# A helical minibinder against a DnaA C-terminal domain-containing protein

Target sequence: MKEYIFKQYTENICTHLGIESSDLFVKSREAGVVEARQLLFYLCHDKRQMKFTEIKSYADKVGLVQDVSNIAHAVHSFKAKVDKDPDLLHIIQKLNKIEH

Starting binder sequence: QELSLEEILALALGFFSIGGEIFERNPSEEAEELYERIKELINELIELVDDADDDDEEVREEAMELLKQIYAVLIELIRANQ

The target was a chromosomal replication initiator DnaA C-terminal domain-containing protein from Pseudomonadota. Its site comprised the helical residues Phe52, Thr53, Val68, Ser69, Asn70, Ala72, His73 and His76, with Lys51 and Asp67 in loops. The 82-residue binder met it with two helices. Helix 1 presented Leu9, Leu13, Phe16 and Ser17, and helix 2 presented Ile42, Asn43, Ile46, Asp50 and Asp51.

All structures and all changes in binding described here came from computation, not experiment. Each trial edited the best design so far, called the reference, and was compared with it. Edited residues always belong to the binder.

## Helix 2 and its neighbours on helix 1

Trial 1 changed alanine 10 to valine, phenylalanine 16 to tryptophan and isoleucine 46 to glutamine, and was predicted to destabilize the complex severely. The variant could not be placed reliably on the target. Ala10 had only grazed the target's His76, whereas Phe16 had rested against its Ser69 and His73, and Ile46 against its Phe52 and Val68. A polar amide on that hydrophobic patch or a larger ring at position 16 could each have been costly, but the effects were not separable.

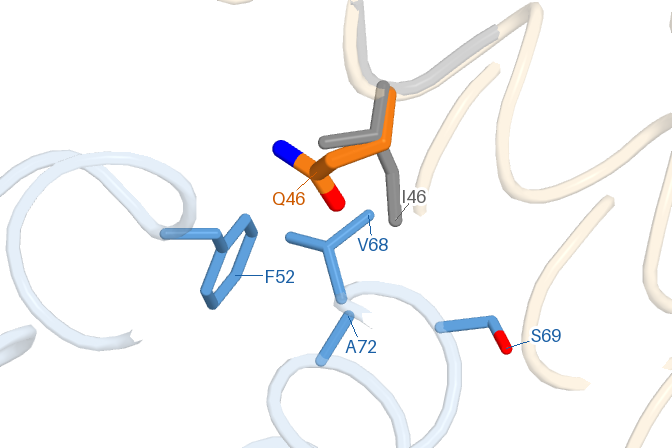
Isoleucine 46 to glutamine, overlaid on the reference pose near target Phe52, Val68, Ser69 and Ala72, with the old side chain gray, the new one orange and target residues blue. In every panel, a dashed line is a polar contact in that particular model; the description keeps to bonds found in a majority of the models.

In trial 2, aspartate 50 to glutamate was predicted to stabilize the complex, and the variant became the reference. Asp50, on helix 2, had contacted the target's Lys51 and hydrogen-bonded to the side chain and backbone of Thr53. Glu50 remained against Lys51 and bonded to the Thr53 side chain, while also lying against Phe52 and bonding to its backbone. The extra methylene probably let the carboxylate settle more comfortably among these donors. The predicted gain came although binder Leu9 lost its packing with target Phe52, and binder Asn43 its bond to the target's Ser69 side chain.

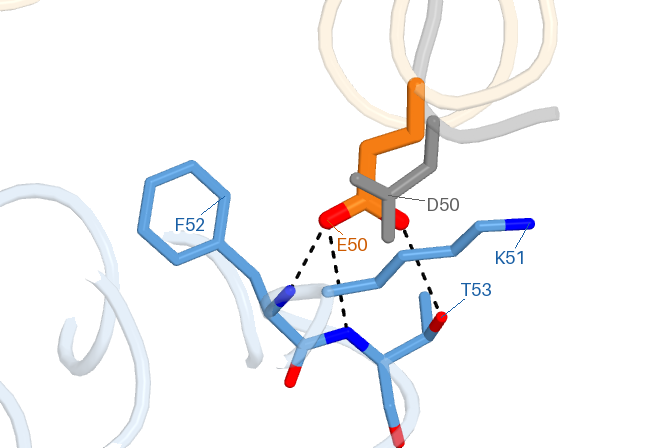
Aspartate 50 to glutamate beside target Lys51, Phe52 and Thr53.

Trial 3 paired isoleucine 42 to threonine with asparagine 43 to alanine. A more stable complex was predicted, and both edits were carried forward. Thr42 lay against the target's Ser69, as Ile42 had. Asn43 had bonded to the Ser69 backbone, whereas Ala43 bonded to that serine through its own backbone. Elsewhere, binder Phe16 reached target Asn70, Ile46 reached Ala72, and the backbone of Lys39 bonded to Ser69. These gains suggested that smaller side chains let helix 2 sit closer, though neither edit was tested alone.

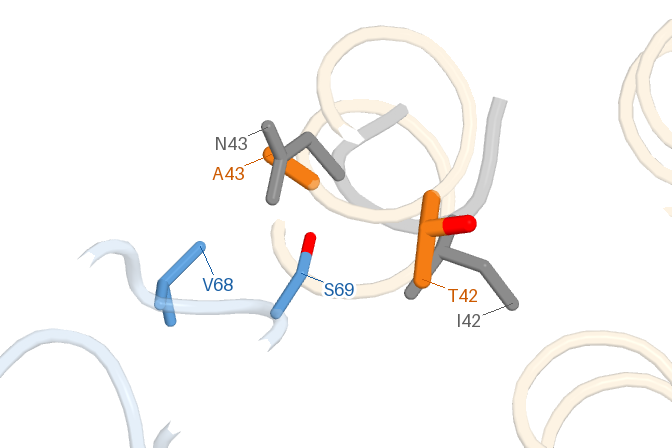
Asparagine 43 to alanine and isoleucine 42 to threonine near target Val68 and Ser69.

Trial 4 combined phenylalanine 16 to tyrosine, glutamate 50 to aspartate and aspartate 51 to threonine. Together they were predicted to destabilize the complex, so the reference stood. Tyr16 hydrogen-bonded to the target's Asn70 but gave up the phenylalanine's contact with His73. Thr51 lost the salt bridge to the target's Lys51, while Asp50 retained most of the glutamate's interactions. Reversing the edit of trial 2 plausibly contributed, but so might either of the other changes.

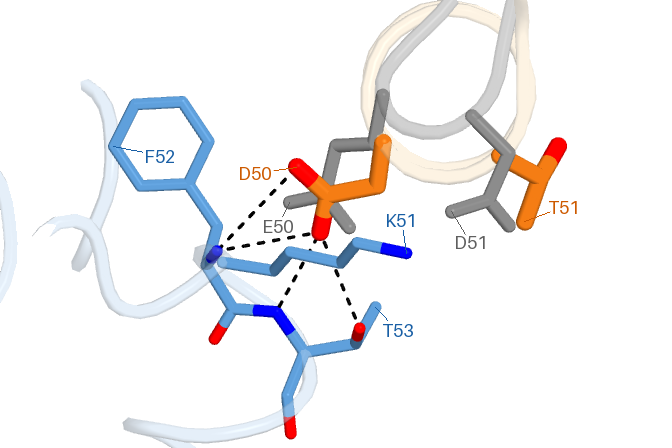
Glutamate 50 to aspartate and aspartate 51 to threonine facing target Lys51, Phe52 and Thr53.

Trial 5 introduced glycine 14 to aspartate, leucine 48 to isoleucine and aspartate 51 to asparagine. Predicted stability was essentially unchanged, and the edits were not kept. Asp14, on helix 1, gained a hydrogen bond to the target's His76, while position 48 made no lasting contact with either side chain. Neutral Asn51 merely brushed the target's Lys51. The salt bridge therefore appeared dispensable, unless the new hydrogen bond had offset its loss.

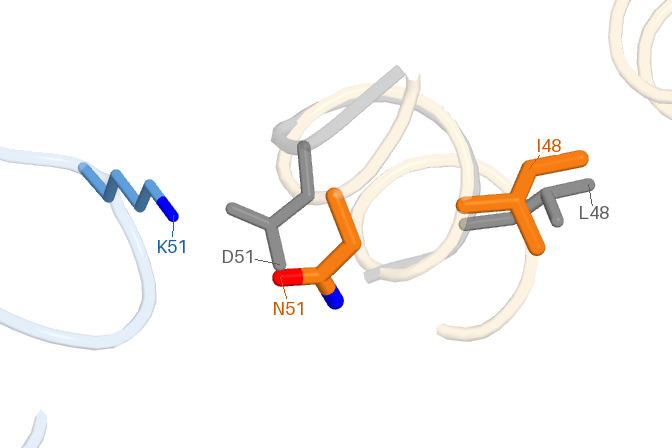
Aspartate 51 to asparagine and leucine 48 to isoleucine, drawn with target Lys51.

Trial 6 changed lysine 39 to glutamine and isoleucine 46 to phenylalanine. The pair was predicted to destabilize the complex greatly and was discarded. No dependable bound arrangement emerged. In the reference, Lys39 on helix 2 formed a salt bridge with the target's Asp67, and Ile46 fitted against Phe52, Val68 and Ala72. Glutamine removed the charge, and a rigid aromatic ring may have been too bulky for the space that isoleucine occupied.

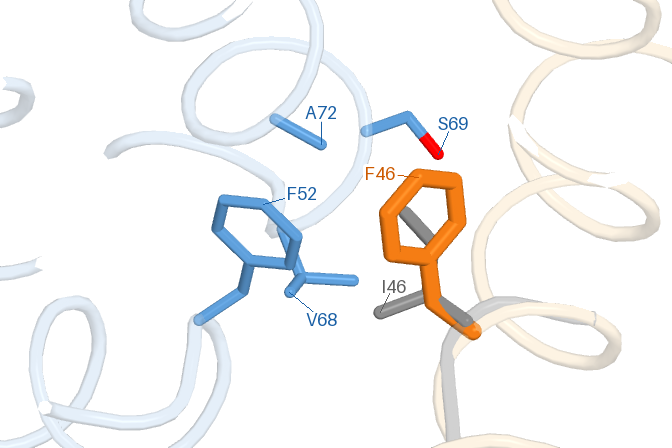
Isoleucine 46 to phenylalanine, superimposed on the reference pose by target Phe52, Val68, Ser69 and Ala72.

## The histidine face, the Asp67 loop and the periphery

Trial 7 brought together serine 17 to glycine, alanine 31 to valine and valine 59 to alanine. This set was predicted to stabilize the complex and defined the new reference. Ser17 had touched and hydrogen-bonded to the target's His73, which Gly17 scarcely reached. Positions 31 and 59, on helices 2 and 3, had no persistent target contact before or after. The contacts thus did not explain the gain, which might have reflected more room for His73 or changes within the binder's fold.

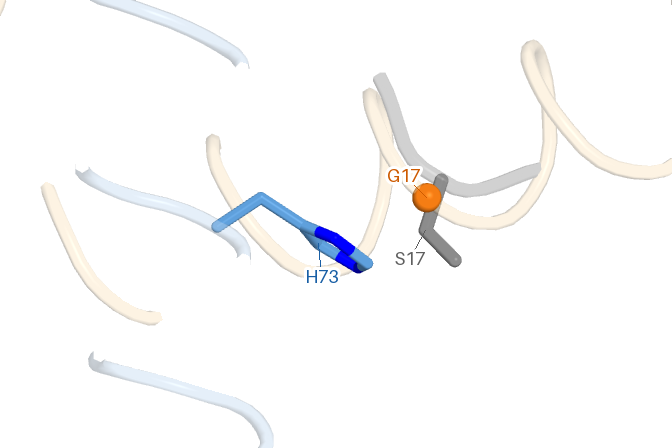
Serine 17 to glycine next to target His73.

In trial 8, alanine 10 to serine and lysine 39 to methionine left predicted stability about where it was, and neither was retained. Ser10, like alanine, only skimmed the target's His76. Met39 lost the salt bridge but still lay along the target's Asp67 and kept the backbone hydrogen bond to Ser69. A long, flexible side chain therefore seemed sufficient here without a positive charge.

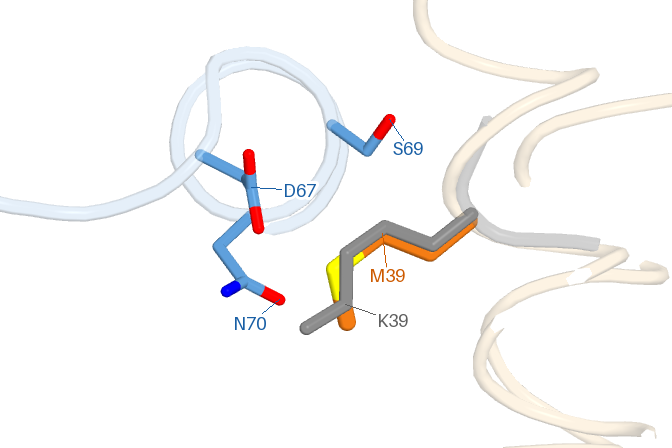
Lysine 39 to methionine beside target Asp67, Ser69 and Asn70.

Trial 9 combined leucine 9 to phenylalanine, leucine 13 to phenylalanine and lysine 39 to glutamine. A large destabilization was predicted, and the reference was kept. The variant found no convincing position on the target. Leu13 had nestled against the target's Ala72 and His76, and Leu9 had lightly touched Phe52. Aromatic rings on successive turns of helix 1 may have crowded this face, although glutamine in place of the lysine beside Asp67 could also have contributed.

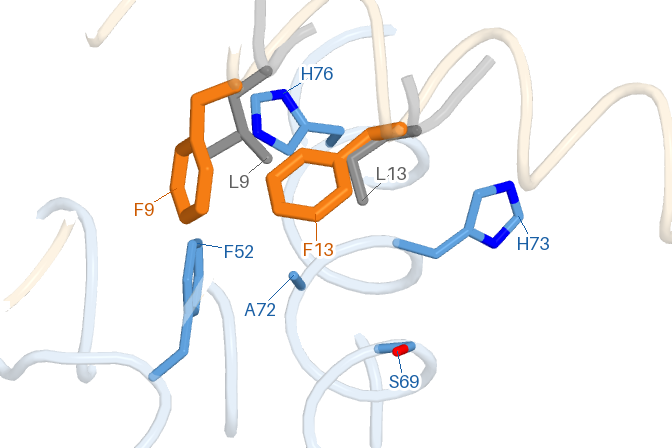
Leucine 13 to phenylalanine and leucine 9 to phenylalanine near target Phe52, Ala72, His73 and His76.

Trial 10, glycine 17 to leucine with isoleucine 46 to tryptophan, was predicted to destabilize the complex sharply and was set aside. Its binding mode could not be modelled with confidence. Both edits added bulk, one beside the target's His73 and the other where Ile46 had met Phe52, Val68, Ser69 and Ala72. Either could have held the helices away from the surface.

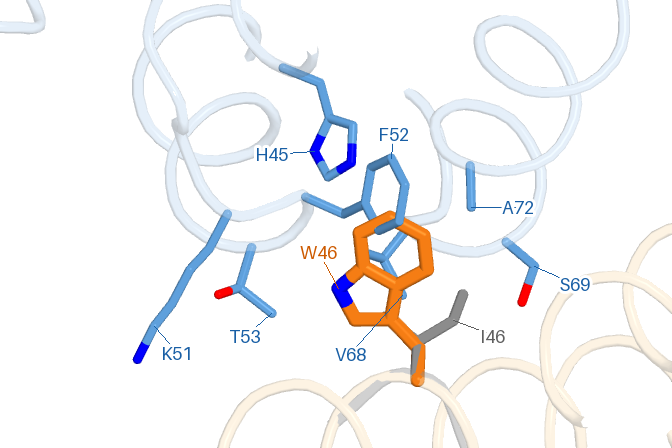
Isoleucine 46 to tryptophan, laid onto the reference pose near target Phe52, Thr53, Val68, Ser69 and Ala72.

Trial 11 changed only glutamate 2 to proline, which had no appreciable effect on predicted stability and was not adopted. Neither residue engaged the target from this N-terminal loop. Proline's restricted backbone was presumably tolerated because it lay outside the helices.

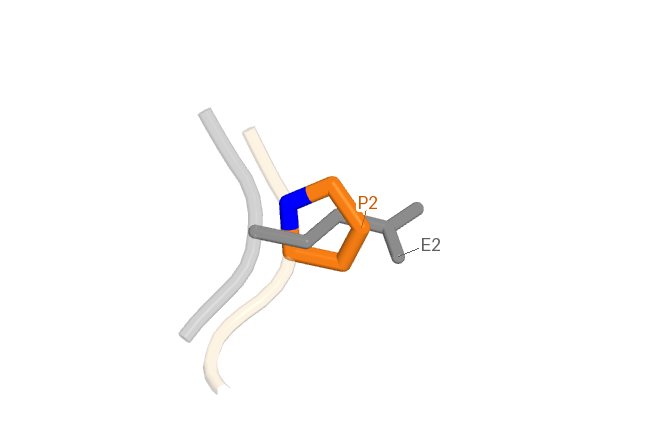
Glutamate 2 to proline, with no target residue near enough to be drawn.

For trial 12, lysine 39 to methionine with glutamate 76 to alanine, the complex was predicted to be about as stable as before, and the reference remained. Position 76, on binder helix 3, formed no sustained target contact. Met39 again preserved the packing with the target's Asp67 and the backbone bond to Ser69, supporting the inference that the salt bridge added little.

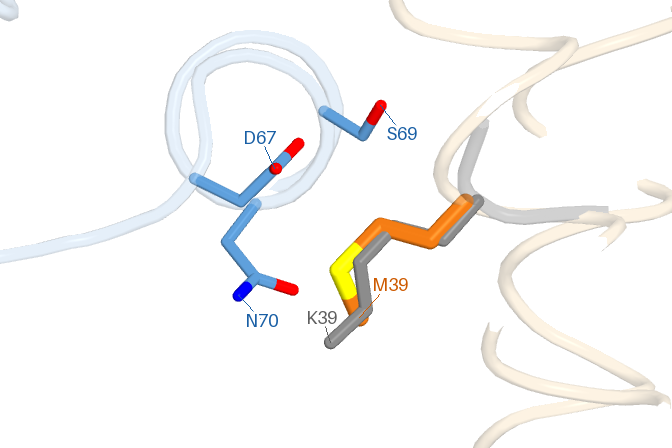
Lysine 39 to methionine, shown with target Asp67, Ser69 and Asn70.

## The surface from Phe52 to His76

Trial 13 exchanged isomers, with leucine 13 to isoleucine and isoleucine 46 to leucine. The prediction was a strongly destabilized complex, and both edits were dropped. Ile13 kept the contacts with the target's Ala72 and His76 and added His73. Leu46 still met Phe52 and Val68 but lost Ser69 and Ala72. Since size and hydrophobicity were conserved, shape probably mattered. The lost contacts pointed toward position 46, although β-branching at position 13 might also have strained helix 1.

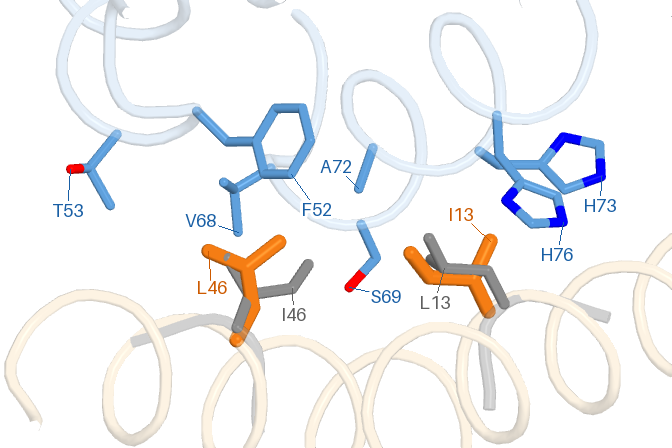
Isoleucine 46 to leucine and leucine 13 to isoleucine against target Phe52, Val68, Ser69, Ala72, His73 and His76.

In trial 14, glycine 17 to glutamate and alanine 43 to aspartate were predicted to destabilize the complex markedly, leaving the reference in place. Glu17 pressed against the target's His73. Asp43 hydrogen-bonded to the side chain and backbone of Ser69, but brought its negative charge close to the target's Asp67. Repulsion, together with added bulk at both positions, may have outweighed the new bonds.

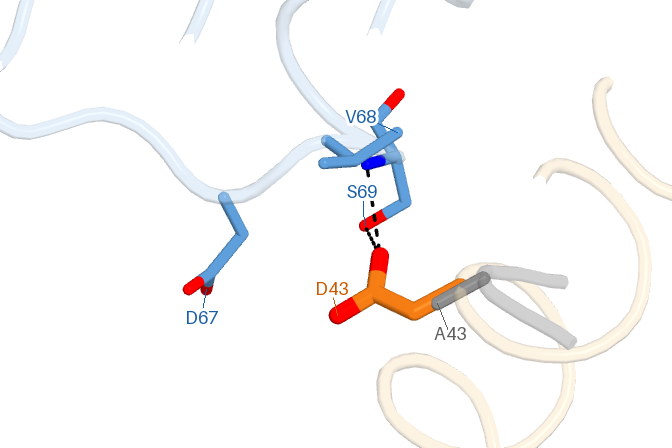
Alanine 43 to aspartate near target Asp67, Val68 and Ser69.

Trial 15 combined phenylalanine 16 to tyrosine, tyrosine 35 to phenylalanine and isoleucine 46 to methionine. A large loss of stability was predicted, and none was kept. No trustworthy complex was obtained. Phe16 had covered the target's Ser69, Asn70 and His73, while Tyr35 on helix 2 had only fringed Asn70. Unbranched methionine may have reproduced isoleucine's fit poorly, but the hydroxyl added at position 16 or removed at 35 could have shared the responsibility.

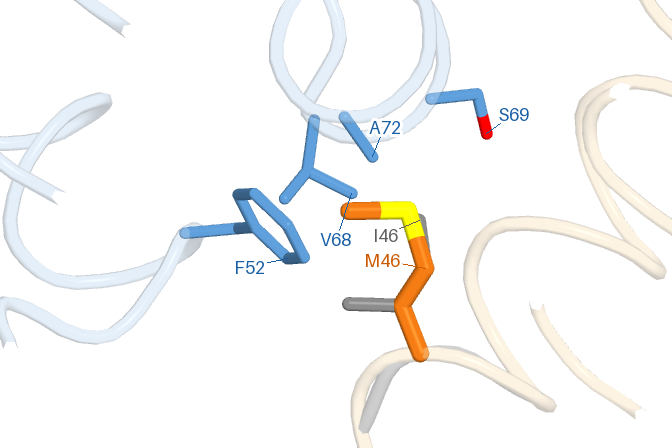
Isoleucine 46 to methionine, overlaid on the reference pose with target Phe52, Val68, Ser69 and Ala72.

In trial 16, leucine 9 to asparagine alone was predicted to destabilize the complex substantially and was not carried forward. The leucine's faint contact with the target's Phe52 disappeared, while binder Glu47 came to lie against target Thr53. These small shifts hardly explained so large an effect. Leu9 may have supported the binder's own helical packing, which polar, weakly helix-forming asparagine would have disturbed.

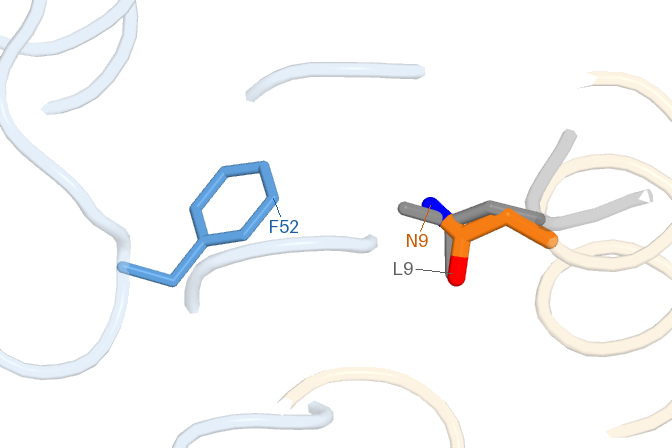
Leucine 9 to asparagine beside target Phe52.

## The resulting design

The best design was the reference established in trial 7: QELSLEEILALALGFFGIGGEIFERNPSEEVEELYERIKELTAELIELVEDADDDDEEAREEAMELLKQIYAVLIELIRANQ

It carried Gly17, Val31, Thr42, Ala43, Glu50 and Ala59 from trials 2, 3 and 7. Its complex was predicted to be far more stable than the starting one, and its interface was modelled with confidence.

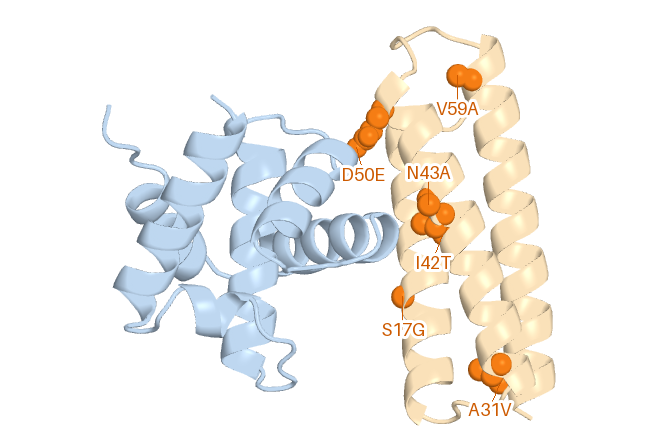
The whole final complex, with the target pale blue, the binder pale orange and side chains that differ from the start as orange spheres.

## What the target wants from a binder

The predictions favored a closely fitted nonpolar centre, with Ile46 against the target's Phe52, Val68, Ser69 and Ala72, Leu13 against Ala72 and His76, and Phe16 across Ser69, Asn70 and His73. Every variant that replaced Ile46 was predicted to be far less stable, although each carried other edits too. Leu9 was worth preserving despite its slight contact.

Around this centre, the predictions favored glutamate at position 50, bonding to the target's Phe52 backbone and Thr53, the only gain traced to a single edit. They also favored small residues facing Ser69 and His73, namely Thr42, Ala43 and Gly17, each introduced alongside other changes. Position 39 accepted lysine or methionine along Asp67, and the salt bridges from positions 39 and 51 appeared optional.

The changes to avoid, on this computed evidence, were added bulk or altered branching in the centre, a polar replacement for Leu9, larger side chains at position 17 and an acidic residue near the target's Asp67. An additional hydrogen bond was no guarantee of a better predicted complex.